Scientist: The site on the plasmid stabilization system protein ParE mixes nonpolar side chains with acidic and basic ones, mostly along helices. How does a nanobody cover the oily parts while accommodating the charges among them?

The target sequence is: MQYTLSFTPEAEDTYDSLSSQLVERWGERFVLKFEGRVSKALDTLSRTPFLYPVAIEETQIRKCIVHNNCSILYKVDGRIVTVICFWDNRQEPLFNI

The starting nanobody is: QVQLVESGGGLVQAGGSLRLSCAASGFSFRFLVMAWFRRAPGKEREFVAAINLLSKRTFYTDSVKGRFTISRDHAKNTVSLQMNSLRPEDTAVYYCATLLDDDEADYWGQGTRVTVSA

In silico complex, binder last:
Amino acid sequence: MQYTLSFTPEAEDTYDSLSSQLVERWGERFVLKFEGRVSKALDTLSRTPFLYPVAIEETQIRKCIVHNNCSILYKVDGRIVTVICFWDNRQEPLFNI
Amino acid sequence: QVQLVESGGGLVQAGGSLRLSCAASGFSFRFLVMAWFRRAPGKEREFVAAINLLSKRTFYTDSVKGRFTISRDHAKNTVSLQMNSLRPEDTAVYYCATLLDDDEADYWGQGTRVTVSA
């Protein structure tokens, strides 16, 4: 069964920001490998989006941990998987102190 | 099924330019990272350039930086490689590929030949 992936502007912005930070810290070769892992995770979401747990119950936002440096926050509505943002797992959440 | 088709190869004099294209079909987010590799006669295949289709970030091997530009054509789900200031050492068969997990390409095109004469 195939779901349609959709990306919010925030998802595009946060991915670009995360990728830039990783290139600066770890170099281009690491980031290329990392981006391959993200691609595989997105492919998995398009087939089995309920595999990963709900992280925010109120909004039913789910979290797929791709690497120590990246999670994909997304939600599922019908046959559409909406990727909301890419989150660096080592940052403090903007919503907490 | 994913299919990758390269085009744009040919014979060009040193200092000239060529533009390669890669058309992808059989939609999958395995196309998030698209790459070009090349194999010169008698050598192993080597990485040339890659682009992330979401962030638009580009990566290049050192020998082509400043001369080659990888880009995306939004209209046709294609990725292009603009090759300028070509040198005889750029002579190779160029392959389009998707990158998935640990730098391994999962899908490869048939290749397009580029020959740069002195």

Colleague: We can compare mutations against the working design, meaning the best so far. All structures and binding effects here come from computation, not measurement. Numbering is sequential along each chain, with no antibody scheme.

Scientist: With p.Asn52Gly in CDR2, would you expect a stronger or weaker binder?

Colleague: Much stronger, by prediction. Asn52 hydrogen-bonds to and lies against target Tyr15 and Glu35, whereas glycine only grazes Glu35. The nanobody shifts: its Leu53 reaches target Tyr15 and its Phe31 engages target Leu5 and Ser39, while its Phe29 leaves target Leu5 and Phe7. Removing the side chain may permit better seating. This becomes the working design.

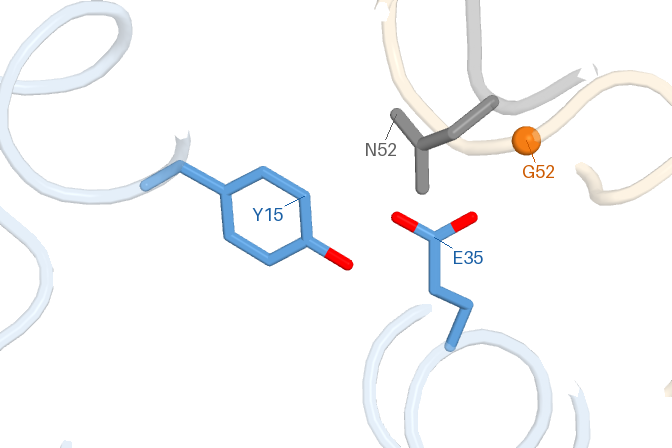
The p.Asn52Gly site with target Tyr15 and Glu35, showing the old residue in gray, the new in orange and the target's in blue. Throughout, dashed lines are the polar contacts of just the one model drawn; only those that persist from model to model count as bonds in the text.

Scientist: Does p.Gly52Asn/p.Leu53Met make it stick better?

Colleague: No, predicted binding worsens. Asn52 regains its hydrogen bonds, but the pose moves, and Met53 loses leucine's hold on target Tyr15, Glu35, Val38, Ser39 and Leu42. The two effects cannot be separated, and neither mutation is kept.

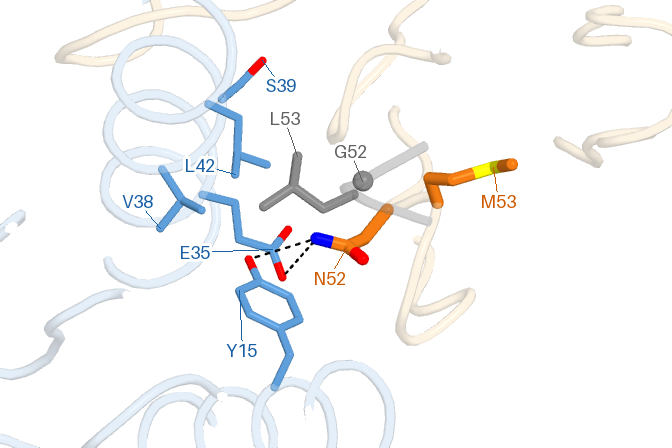
Mutations p.Gly52Asn/p.Leu53Met with target Tyr15, Glu35, Val38, Ser39 and Leu42.

Scientist: Is p.Leu54Lys, also in CDR2, worse than the working design?

Colleague: Yes, it is predicted to be worse. Leucine rests against target Phe7 and Glu12; lysine instead forms salt bridges with Glu12 and Asp16. Binder Phe47 and Phe59 also lose some packing. The charge pairs apparently cannot replace leucine's fit, so Leu54 stays.

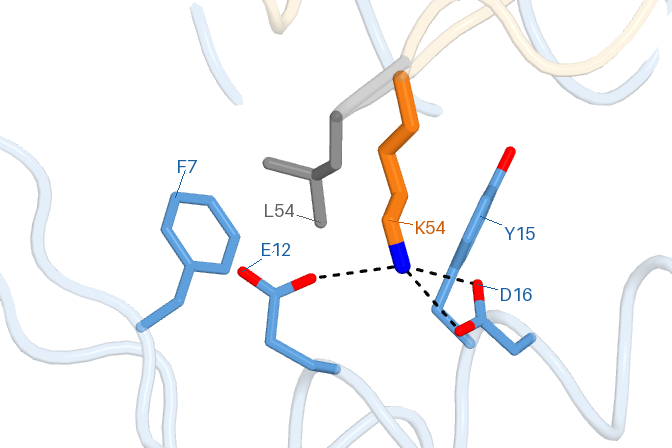
Mutation p.Leu54Lys with target Phe7, Glu12, Tyr15 and Asp16.

Scientist: What does p.Ser28Thr/p.Leu100Gly do to binding?

Colleague: Modelled binding becomes stronger. In CDR1, Thr28 brushes target Gln2, where serine has no lasting contact. In CDR3, Gly100 gives up leucine's packing against target Ser39 and Lys40, and binder Asp106 gains a salt bridge to Lys40. Less bulk may allow that pairing, though neither mutation can be credited alone. Both are carried forward.

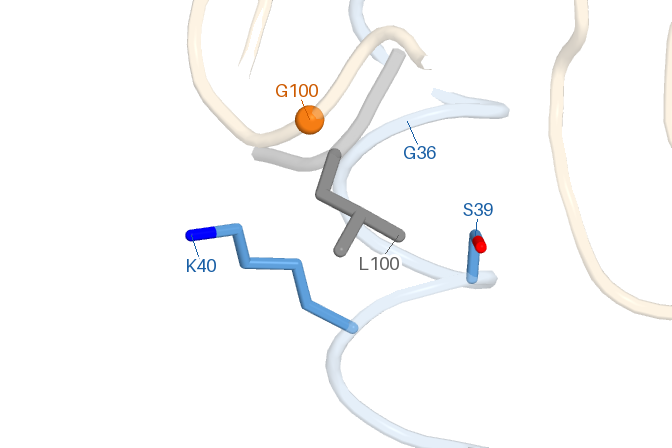
Mutation p.Leu100Gly with target Gly36, Ser39 and Lys40.

Scientist: Would p.Phe29Tyr/p.Asp103Gly give a stronger or weaker binder?

Colleague: Neither; the prediction is comparable. Neither ring at CDR1 position 29 engages the target steadily, and CDR3 Gly103 only skims target Lys33, which aspartate leans against. The working design stands.

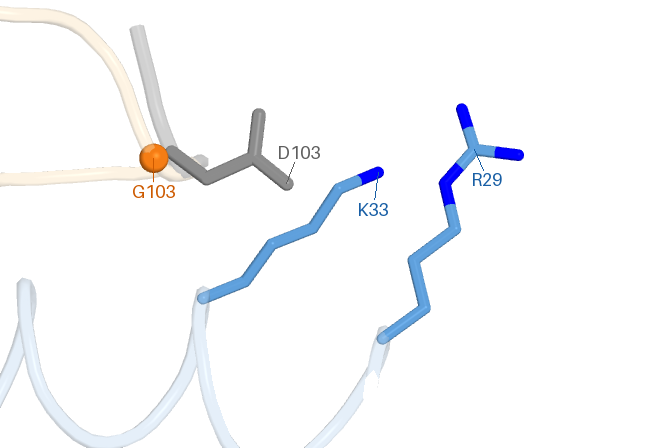
Mutation p.Asp103Gly with target Arg29 and Lys33.

Scientist: Does p.Leu32Ser in the binder's CDR1 improve binding?

Colleague: No, computed binding stays roughly where it is. Either residue makes only glancing contact with target Ser39, so there seems little to lose. Leucine is retained.

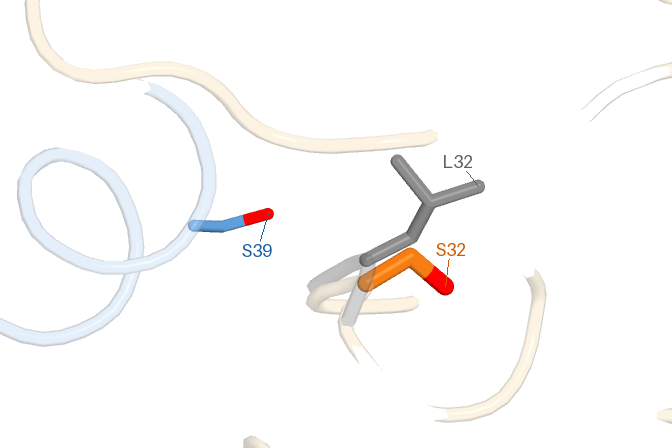
Binder mutation p.Leu32Ser with target Ser39.

Scientist: With Thr28 and Gly100 now present, is p.Leu54Lys worse than the working design?

Colleague: Yes, far worse in the prediction. Lysine bridges to target Glu12 and Asp16 and touches Tyr15, but abandons Phe7. Neighbouring binder Leu53 loses its backbone hydrogen bond to target Glu35 and its packing against Ser39. The salt bridges seem to come at the expense of the loop's seating, and the mutation is dropped.

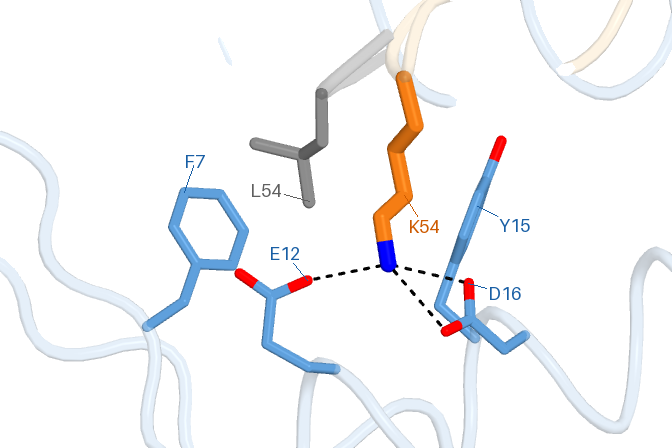
Mutation p.Leu54Lys beside target Phe7, Glu12, Tyr15 and Asp16.

Scientist: What consequence does p.Phe31Tyr/p.Leu53Gln have?

Colleague: Predicted binding becomes much weaker. In CDR1, Tyr31 keeps phenylalanine's contacts except target Leu42. Gln53 keeps the backbone bond to target Glu35 but loses leucine's packing against Tyr15, Val38 and Ser39. A polar amide plausibly suits that patch poorly, although either mutation could contribute. Neither is kept.

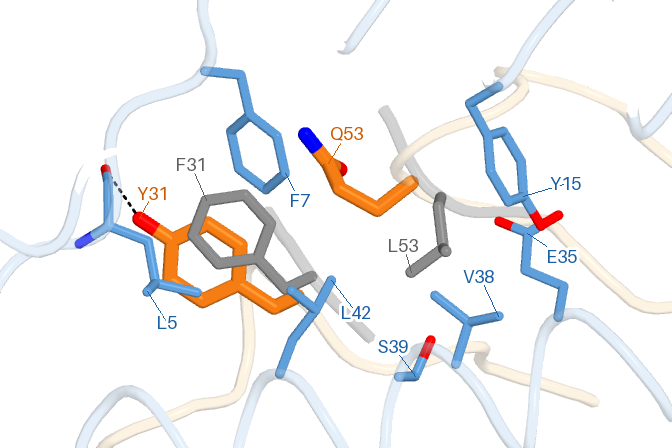
Mutations p.Phe31Tyr/p.Leu53Gln with target Leu5, Phe7, Tyr15, Glu35, Val38, Ser39 and Leu42.

Scientist: Would you call p.Phe31Asn stronger or weaker?

Colleague: Neither; it is modelled as comparable. Asparagine loses target Phe7 but still meets Leu5 and Leu42 and keeps the backbone hydrogen bond to Ser39. The ring appears dispensable, but with no gain, Phe31 remains.

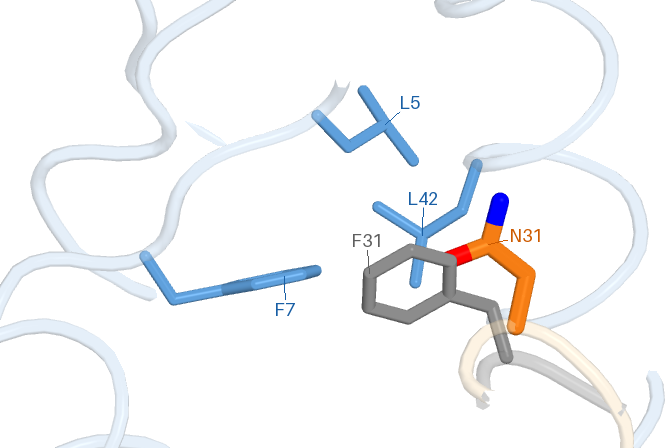
Mutation p.Phe31Asn with target Leu5, Phe7 and Leu42.

Scientist: Does p.Leu54Ile help the nanobody stick?

Colleague: No, it makes predicted binding much worse. Isoleucine keeps target Phe7 and adds Tyr15 and Phe86, yet binder Leu53 loses target Tyr15 and its backbone bond to Glu35. Branching nearer the backbone may displace that neighbour, even with equally nonpolar chemistry. Leu54 stays.

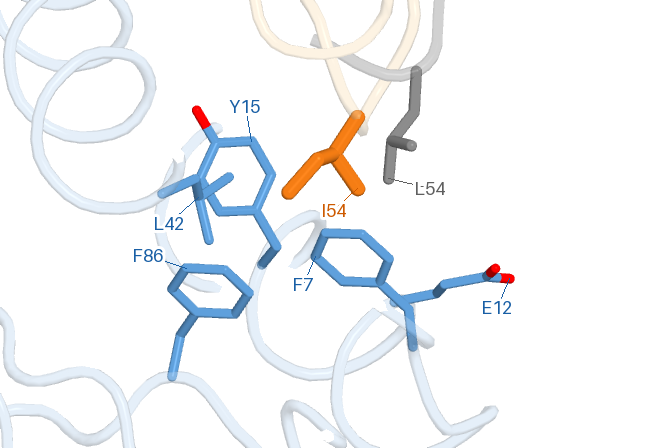
Mutation p.Leu54Ile with target Phe7, Glu12, Tyr15, Leu42 and Phe86.

Scientist: Is p.Asp103Ala worse than the working design?

Colleague: No, it is predicted to be better. Alanine keeps aspartate's contact with target Lys33 and adds target Leu32. Its methyl group probably supplies useful nonpolar packing, since the earlier design containing Gly103 also removes the charge yet gains nothing. Ala103 joins the working design.

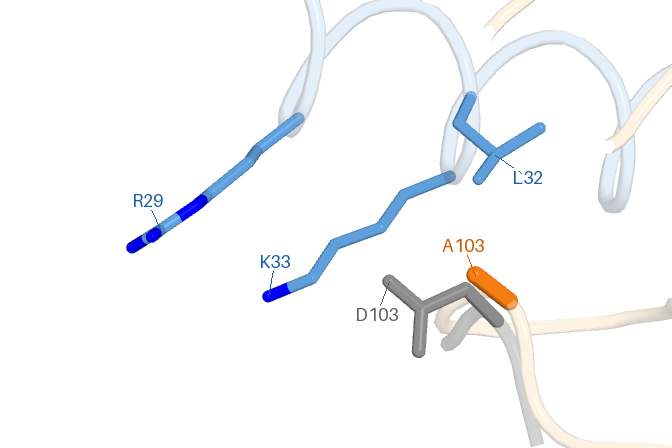
Mutation p.Asp103Ala with target Arg29, Leu32 and Lys33.

Scientist: How does p.Leu53Ser affect binding?

Colleague: Computed binding becomes far weaker. Serine preserves the backbone bond to target Glu35 but loses the packing against Tyr15, Val38 and Ser39. It is probably too small and polar to fill leucine's place, and new contacts from binder Leu54 and Ser55 do not compensate. Leu53 is retained.

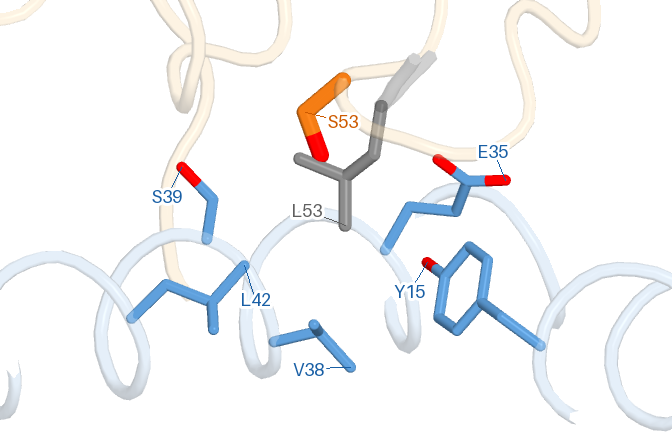
Mutation p.Leu53Ser with target Tyr15, Glu35, Val38, Ser39 and Leu42.

Scientist: Would p.Leu54Val/p.Gly100Arg be stronger or weaker?

Colleague: Much weaker, by prediction. Beforehand, Leu54 meets target Phe7, and Gly100 lies near target Lys33, Arg37 and Lys40. The mutant cannot be placed reliably, so contacts offer no explanation. Valine branches like isoleucine, and arginine brings bulk and positive charge toward basic residues, but both reasons are conjecture. Neither mutation is kept.

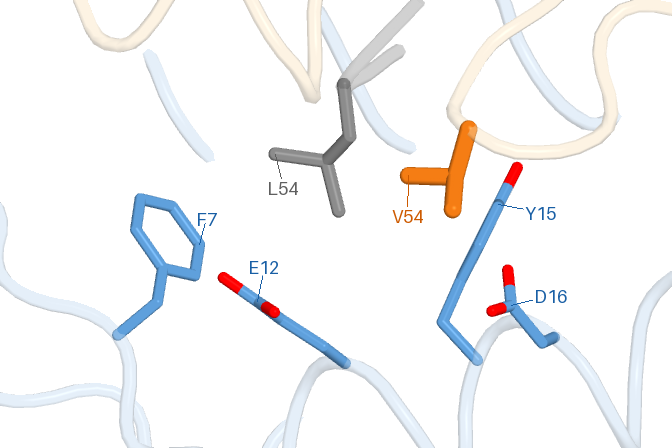
Mutation p.Leu54Val with target Phe7, Glu12, Tyr15 and Asp16.

Scientist: Does p.Phe29Tyr/p.Phe31Pro tighten binding?

Colleague: No, it is expected to weaken it greatly. Proline, which has no backbone NH, loses Phe31's hydrogen bond to target Ser39 and its nonpolar contacts. The pose shifts, with binder Tyr29 taking over target Leu5 and Leu42, while binder Leu53 leaves target Tyr15, Val38 and Ser39. Changing CDR1 may thus unseat CDR2, though neither mutation is isolated. The pair is dropped.

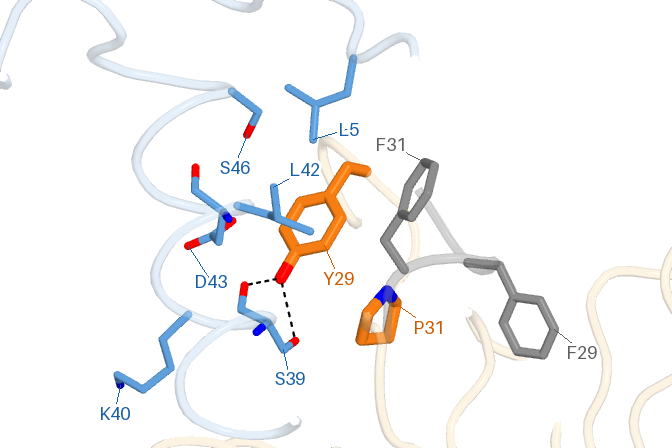
Mutations p.Phe29Tyr/p.Phe31Pro, the old binder overlaid on the new pose, with target Leu5, Ser39, Lys40, Leu42, Asp43 and Ser46.

Scientist: Is p.Gly52Asp worse than the working design?

Colleague: Yes, far worse in the model. Where glycine scarcely meets target Glu35, aspartate presses a like charge against it. Binder Leu53 finds other contacts but loses Ser39 and its backbone bond to Glu35 on the target. Bulk and repulsion probably both contribute, so Gly52 stays.

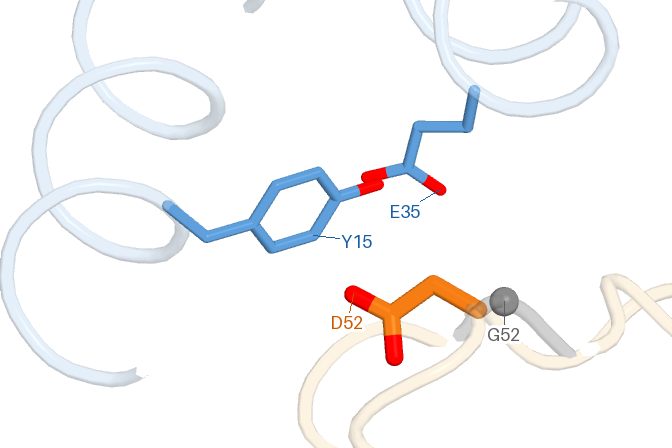
Mutation p.Gly52Asp with target Tyr15 and Glu35.

Scientist: What follows from p.Leu53Met alone?

Colleague: Predicted binding becomes weaker. Methionine keeps leucine's contacts and adds target Leu42, while binder Phe59 loses target Val31. The contacts do not clearly explain the decline; ordering a more flexible side chain may carry a cost. Leu53 remains.

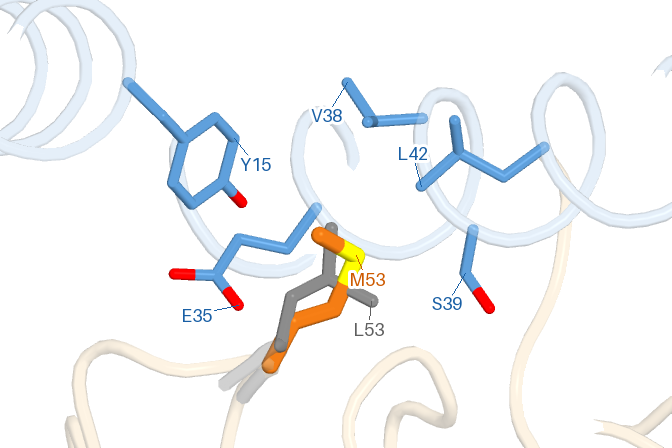
Mutation p.Leu53Met with target Tyr15, Glu35, Val38, Ser39 and Leu42.

Scientist: Would p.Phe59Asp/p.Asp102Glu make a stronger or weaker binder?

Colleague: A much weaker one is predicted. In CDR2, Phe59 covers target Glu28, Val31 and Leu32; aspartate keeps only the Leu32 packing and puts negative charge near Glu28. Binder Phe47 and Leu99 lose target Leu32. In CDR3, Glu102 gains a salt bridge to target Arg37, where Asp102 merely grazes target Lys33. Losing the ring is a plausible cause, but is not isolated. Neither mutation is kept.

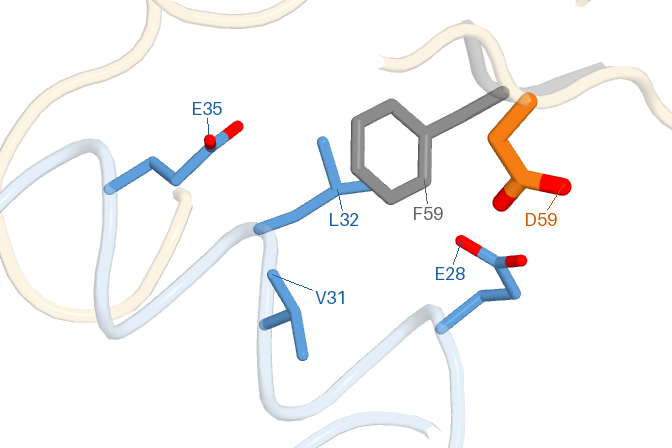
Mutation p.Phe59Asp with target Glu28, Val31, Leu32 and Glu35.

Scientist: Which design is best overall?

Colleague: The one carrying p.Ser28Thr/p.Asn52Gly/p.Leu100Gly/p.Asp103Ala. It is predicted to bind far better than the start, with moderate confidence in its modelled interface.

Its sequence is: QVQLVESGGGLVQAGGSLRLSCAASGFTFRFLVMAWFRRAPGKEREFVAAIGLLSKRTFYTDSVKGRFTISRDHAKNTVSLQMNSLRPEDTAVYYCATLGDDAEADYWGQGTRVTVSA

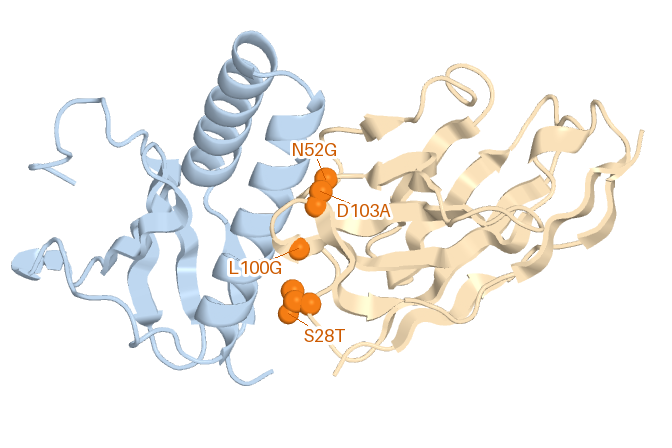
The whole final complex, with the target pale blue, the binder pale orange and side chains that differ from the start as orange spheres.

Scientist: So what does this target want from a binder?

Colleague: The predictions favor a closely fitted CDR2, with glycine at 52 and leucine at both 53 and 54. Leu53 covers target Tyr15, Val38 and Ser39 while its backbone bonds to Glu35, and Leu54 meets target Phe7. Binder position 31 accepts phenylalanine or asparagine, both preserving the backbone bond to target Ser39.

Around target Leu32, they favor a nonpolar cluster of binder Phe47, Ala50, Phe59, Leu99 and Ala103. Thr28 and Gly100 are favored as a pair. Polar contacts complete the interface: binder Lys56 pairs with target Asp16, binder Asp106 with target Lys40, and binder Arg57 hydrogen-bonds to target Ser19 and Ser20.

They argue against bulk or negative charge at 52, polar or more flexible replacements at 53, and lysine or branching near the backbone at 54. Proline at 31 and an acid at 59 are suspect too, though seen only in paired mutations. Above all, they disfavor gaining a contact or salt bridge at the price of unseating Leu53.